# A minibinder for a FAS1-like dehydratase domain

The target is a FAS1-like dehydratase domain-containing protein from Pseudonocardiaceae.

Target sequence: MYQVGREKIREFADAIGDPQPMYRDADAAKAAGHPDVIAPPTFVMVLFNSYALEAVVRDEGLGLHYDRMVHGDMSFDYARPVQAGDRLAVTTHIDEIMSRAGNDFLILRADIDTADGERVVTAKAQLVVRGE

Starting binder: SAEKYRITIRMGGLRVRFTLDGNNLTPEVENEDDEELSEEEEEAMKEEVEELARQAKPILKAMKKKAKARRKR

A model of the two together, with the target as the first chain:
């Protein structure tokens, strides 16, 4: 489970250079119609990398080398923004594995739900692992 | 040459694909429903797309940088 905090949201917004008040000021976020500070839409990369990608890298049955892995196309499909106070579970699926010309290709999907089962976002990435 | 980096974001009926090709960032907006938008709705959509572009660009640049670094190993 990942607990979404205002501090981590602010750190991410600072790192990408986005000064929007709704990522750091709860009163501004509430004035905009949100229950609390919300995360920038690309914040979900933190969860994807920490949970979905980590799970695949640690799976010895797959035998994948993380140091040779690069992200291909990515997508984020939001039901609603991630917000401070969310308690999120990441469920990882490998939708496709294929090998071509000495490379492995994966379609990795992270379904991200609250502790209560509410879907917040689905993140997908094509991952390419060089087989050298 | 054919290396492009893409992020698609779908939220609230708005679907935008951002493609970084070299230094060029190109948004492509798709409306999943074929509803006609008011002038006010179109302007709000443009502003949302511009905000998403500002957020997507540093991520796409980081993806490009990581991919180039791994090719040179």
């Amino acid at each position: 489970m990942y607990q979404v905090g205002r501090e981590k949201i602010r750190e991410f917004a600072d790192a990408i250079g986005d000064p929007q008040p709704m990522y750091r000021d709860a009163d501004a976020a509430k004035a905009a119609g949100h229950p609390d500070v919300i995360a920038p839409p690309t914040f979900v990369m933190v969860l994807f990398n920490s949970y979905a990608l980590e799970a695949v890298v640690r799976d010895e049955g797959l035998g994948l080398h993380y140091d040779r892995m690069v992200h291909g196309d990515m997508s984020f499909d939001y039901a609603r923004p991630v917000q401070a106070g969310d308690r999120l579970a990441v469920t990882t699926h490998i939708d496709e594995i294929m090998s071509r010309a000495g490379n492995d290709f994966l379609i990795l999907r992270a379904d991200i739900d609250t502790a209560d089962g509410e879907r917040v976002v689905t993140a997908k990435a094509q991952l390419v692992v060089r087989g050298e | 040459s054919a290396e492009k980096y893409r992020i698609t974001i779908r939220m609230g009926g708005l679907r935008v694909r951002f493609t970084l090709d070299g230094n060029n960032l190109t948004p492509e907006v798709e409306n999943e429903d074929d509803e006609e938008l008011s002038e006010e709705e179109e302007e709000a959509m443009k502003e949302e797309v511009e905000e998403l572009a500002r957020q997507a660009k540093p991520i796409l640049k980081a993806m490009k940088k990581k991919a180039k670094a791994r090719r040179k190993r």

All structures and effects on binding described here are a model's predictions, not measurements.

## The target's 66–70 stretch and strand edge

Round 1 tries K66->R, and the variant is predicted to bind about as well as the starting design, our first incumbent. Near the end of the binder's helix, K66 only grazes the target. Arginine hydrogen-bonds to the backbone of target M69 and rests on target V70, but binder R70 loses its bonds to that backbone stretch, so this looks like a trade.

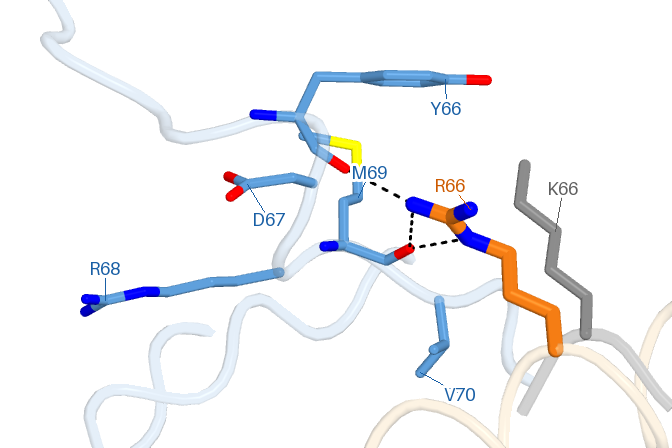
K66->R beside target residues Y66 to V70, with the old side chain gray, the new one orange and the target blue. These views use one predicted model apiece and draw its polar contacts as dashes; the discussion ignores those that don't recur across predictions.

Round 2 brings R10->K, and predicted binding stays about the same. Position 10 lies on the binder's first strand, which pairs with a target strand. Lysine loses the salt bridge to target D77 but still lies against it and keeps the backbone hydrogen bonds to target F76 and Y78.

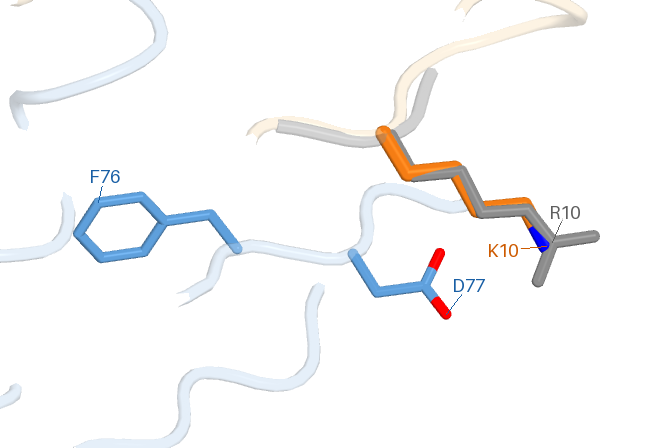
R10->K with target F76 and D77.

In round 3, R10->L also leaves modelled binding essentially unchanged. Leucine has no charge, yet keeps the same backbone bonds and packing. I infer that strand pairing matters more here than the salt bridge, and the incumbent retains R10.

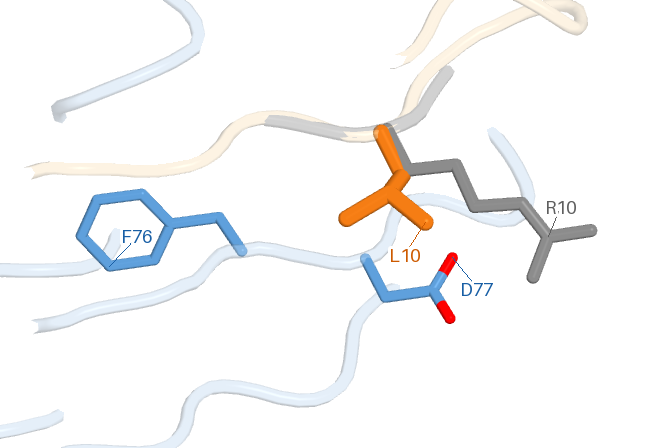
R10->L with target F76 and D77.

## The helix against the target's 71–74 segment

Round 4, M11->I + M63->W + R70->V, shows a predicted loss of affinity and is dropped. I11 touches target P41 and Y78 as methionine did. The binder shifts, however: W63 lies on target G72, D73, M74 and L127, while binder V70 exchanges arginine's backbone bonds for packing on target Y66. Binder I9 and Q55 both come off target P41. No single mutation can be blamed.

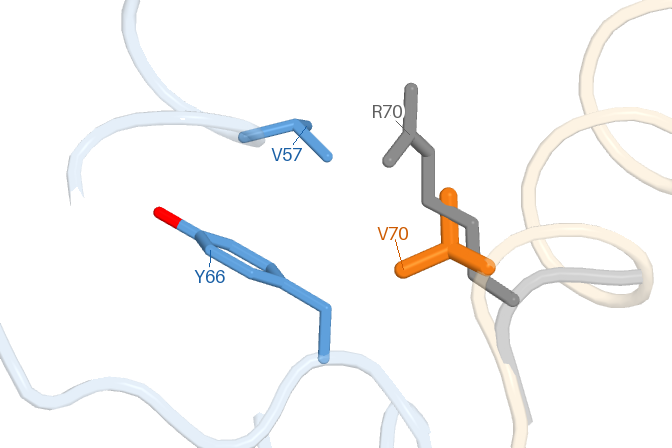
R70->V with target V57 and Y66, the old binder laid onto the new pose.

In round 5, M63->W alone is predicted to improve binding and becomes the incumbent. Methionine touched target H71 and M74; the indole keeps those and adds M45 and D73, presumably covering this patch more fully. Binder R6 loses its salt bridge to target D73 but gains a backbone bond to G72, and binder Q55 now hydrogen-bonds to target T42. Tryptophan by itself therefore does not account for round 4.

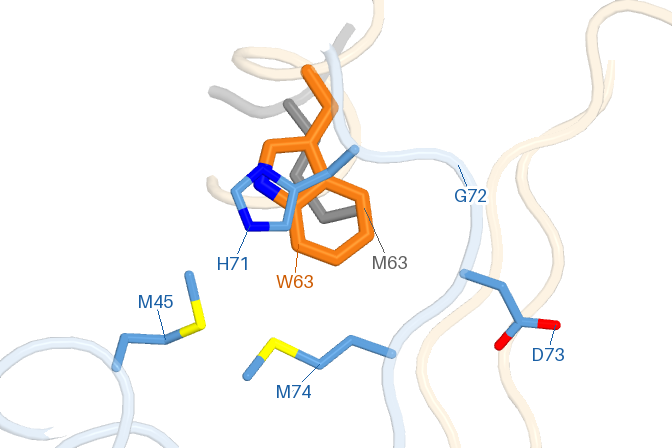
M63->W with target M45 and H71 to M74.

Round 6's Y5->I + R70->I variant is predicted to bind far worse and is discarded. Binder Y5 only brushed target H71 and G72, while R70 bonded to the backbone of target R68 and lay against R68, V70 and R130. The model cannot place the variant with confidence, so there are no new contacts to interpret, and either mutation could be responsible.

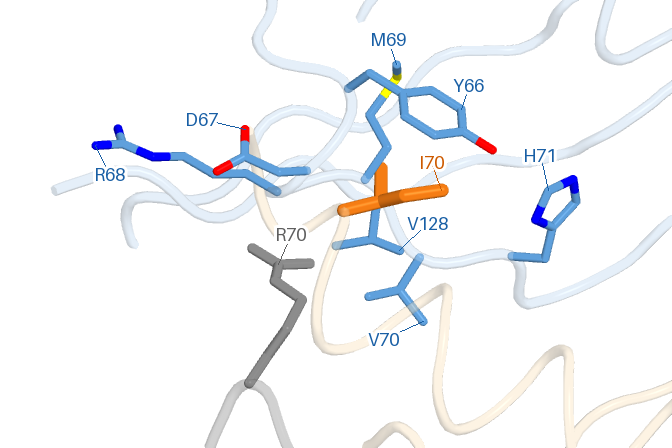
R70->I near target Y66 to H71 and V128, the variant laid onto the earlier design's pose.

## The polar rim at target D18 and Q20

With E51->S in round 7, computed binding holds steady and the incumbent stays. On the binder's helix, E51 hydrogen-bonds to target Y23 and touches Q20, but sits near the like charge of D18. Serine removes that repulsion and bonds to D18 and Q20 instead, for no net gain.

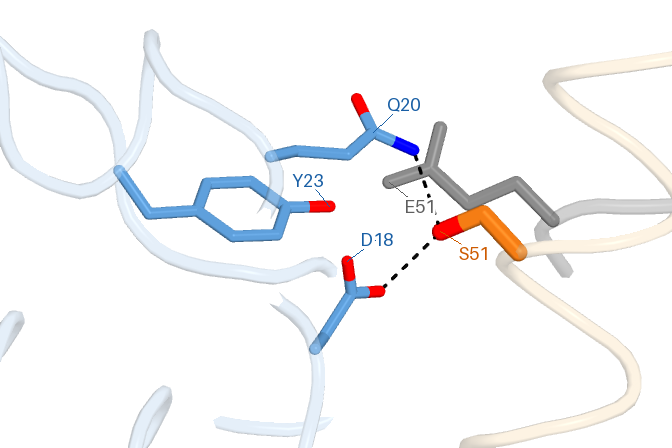
E51->S with target D18, Q20 and Y23.

Round 8, E51->A + R54->N, again shows no real change in predicted affinity and is not kept. Alanine scarcely reaches target D18 and Q20, and binder position 54 makes no lasting contact with either side chain. Since glutamate, serine and alanine all serve, position 51 probably contributes little overall.

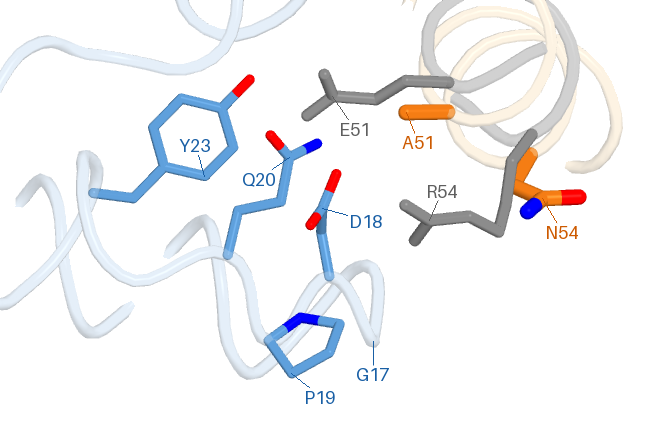
E51->A + R54->N beside target G17 to Q20 and Y23.

## Where the binder's strand and helix meet the target

Round 9 introduces R6->W, and predicted binding is greatly weakened, so R6 stays. Arginine's backbone bonded to target G72 and M74. Tryptophan keeps the M74 bond and both packs against and hydrogen-bonds to target D73, but the G72 bond disappears. A bulky ring may disturb this end of the strand pairing, though the contacts hardly explain so large a drop.

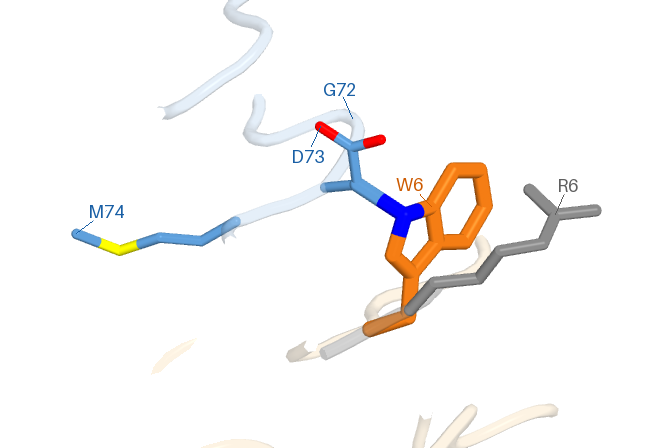
R6->W with target G72, D73 and M74.

In round 10, W63->H is predicted to be highly detrimental and is rejected. Tryptophan spanned target M45, H71, D73 and M74; with histidine, no reliable docking emerges. Histidine is smaller and more polar, which suggests that this site favors a broad hydrophobic surface and that a ring alone is not enough.

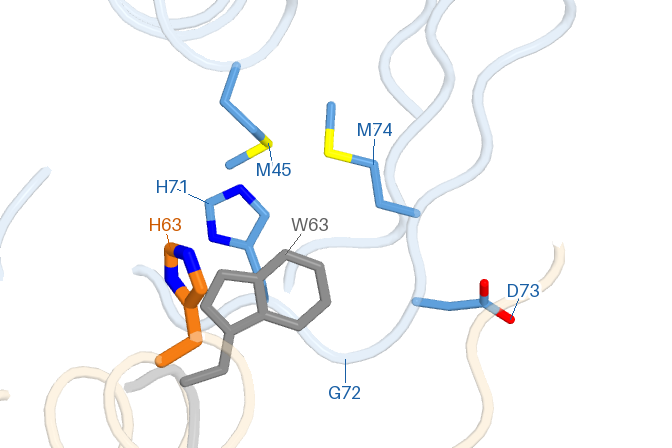
W63->H near target M45 and H71 to M74, the variant laid onto the earlier design's pose.

## The hydrophobic surface at target P41 and F76

Round 11's I7->L + E48->F variant is predicted to bind better, and both mutations enter the incumbent. On the binder's strand, I7 touched target F76, and leucine reaches M74 as well. On its helix, E48 had no steady partner, whereas phenylalanine settles on target P41. Binder I9 also picks up target F76, and M11 regains P41. More continuous nonpolar packing is a plausible reason, but I cannot divide the credit.

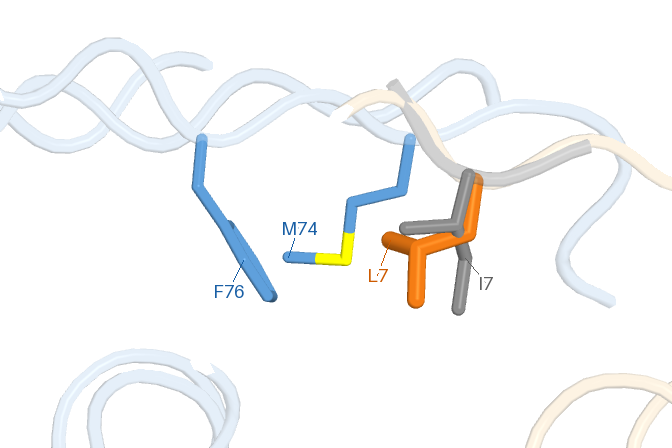
I7->L with target M74 and F76.

Round 12 tries I59->F + R71->M, and modelled binding is far worse, so neither is kept. Binder I59 rested on target T42; phenylalanine extends to M45 and F76, while binder I9 loses target P41 and F76, and M11 loses P41. The ring may be crowding the strand away. Position 71 goes from no steady contact to grazing target D67 and V70, and its share of the loss is unknown.

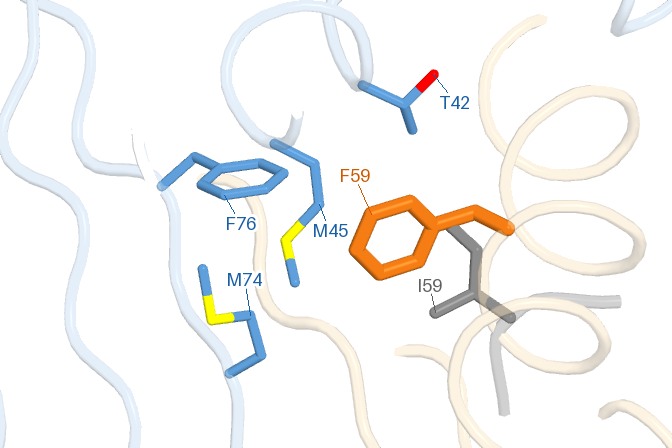
I59->F with target T42, M45, M74 and F76.

## The strand's beginning and the helix's end

With R6->A + A67->L in round 13, predicted binding weakens and the incumbent stands. Alanine preserves the backbone bonds to target G72 and M74. Binder A67 sat on target V70, but leucine meets L53 and M69 instead as the binder moves. Binder W63 leaves target H71, and I9 leaves F76. The larger residue at 67 could be levering the helix, though the loss of R6 may also matter.

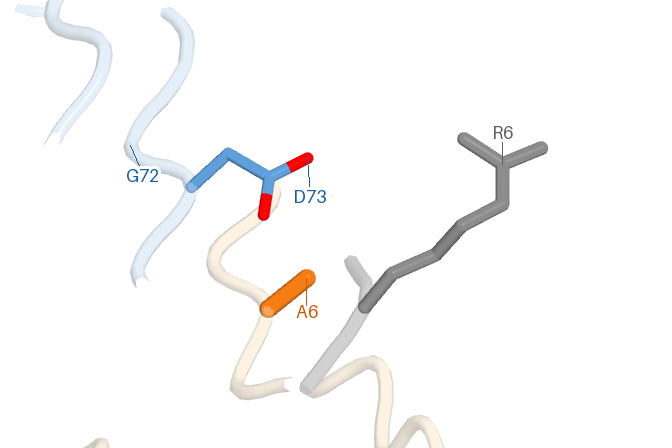
R6->A with target G72 and D73.

Round 14, Y5->F + L7->I + W63->M, shows a large loss of predicted affinity and is discarded. F5, like tyrosine, only skims the target around H71 and G72. I7 keeps target F76 but swaps M74 for M45, and M63 touches only G72 where tryptophan covered H71 and M74. Both reversions thus give up packing on target M74, a likely cost, although losing the tyrosine hydroxyl may contribute too.

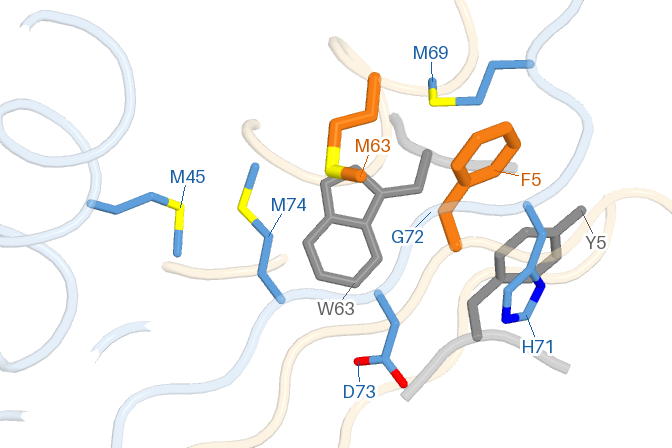
W63->M + Y5->F with target M45, M69 and H71 to M74.

In round 15, A2->P + A56->V + R70->V is predicted to improve binding, and all three join the incumbent. Binder position 2 stays clear of the target, and V56 just reaches target T42, which alanine did not. Binder R70 bonded to the backbone of target R68 but lay near the positive charges of R68 and R130. Valine gives up that bond and still packs against target R68, V70 and R130, without the repulsion. That relief may help, but it is not isolated, and rounds 4 and 6 also removed this arginine, in other combinations, and fared worse.

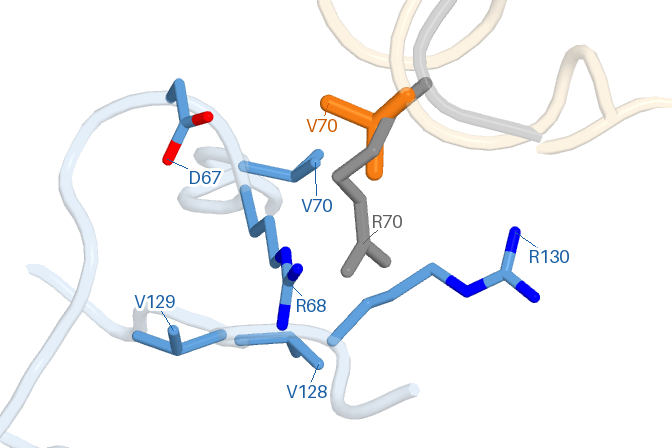
R70->V with target D67, R68, V70 and V128 to R130.

Round 16's K66->R + R73->Q is predicted to be neutral and is not adopted. Binder K66 already hydrogen-bonds to the backbone of target Y66 and M69, and arginine does the same. Q73 adds a bond to the backbone of target D67, where R73 had no stable contact, without evident benefit.

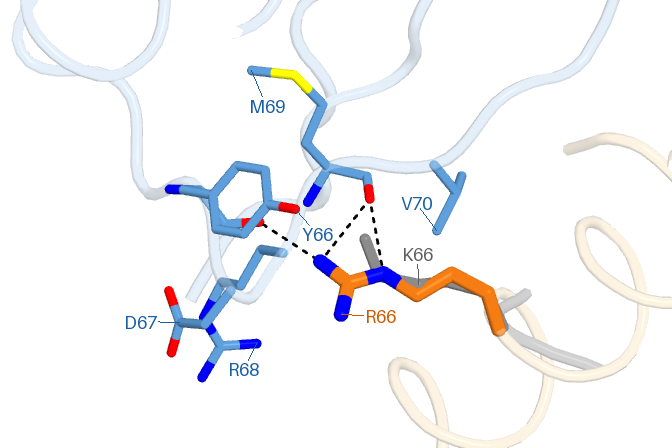
K66->R with target Y66 to V70.

## What this target favors

The best design comes from round 15 and carries A2->P + I7->L + E48->F + A56->V + M63->W + R70->V. It is predicted to bind far better than the start, with a confidently modelled interface.

Its sequence is: SPEKYRLTIRMGGLRVRFTLDGNNLTPEVENEDDEELSEEEEEAMKEFVEELARQVKPILKAWKKKAKAVRKR

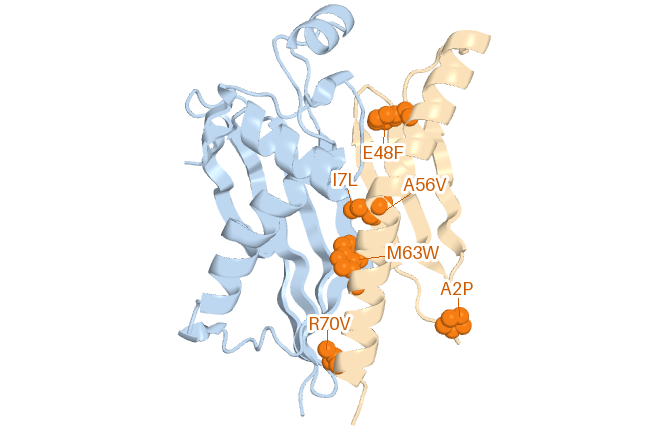
The whole final complex, with the target pale blue, the binder pale orange and side chains that differ from the start as orange spheres.

The predictions favor a binder strand whose positions 6, 8 and 10 pair through the backbone with target G72, M74, F76 and Y78. Nonpolar side chains support it: binder L7 on target M74 and F76, and I9, M11, F48 and L52 around target P41. The clearest single gain is tryptophan at 63, against target H71 and M74. Binder Q55 supplies hydrogen bonds to target D18 and T42, and a basic residue at 66 reaches the target backbone at Y66 and M69. Positions 10 and 51 tolerate the substitutions tried, and valine at 70 suits the best design.

The predictions argue against tryptophan at 6 and against histidine or methionine at 63. More tentatively, because these changes came only in combinations, they favor keeping Y5 and R6 and avoiding extra bulk at 59 and 67.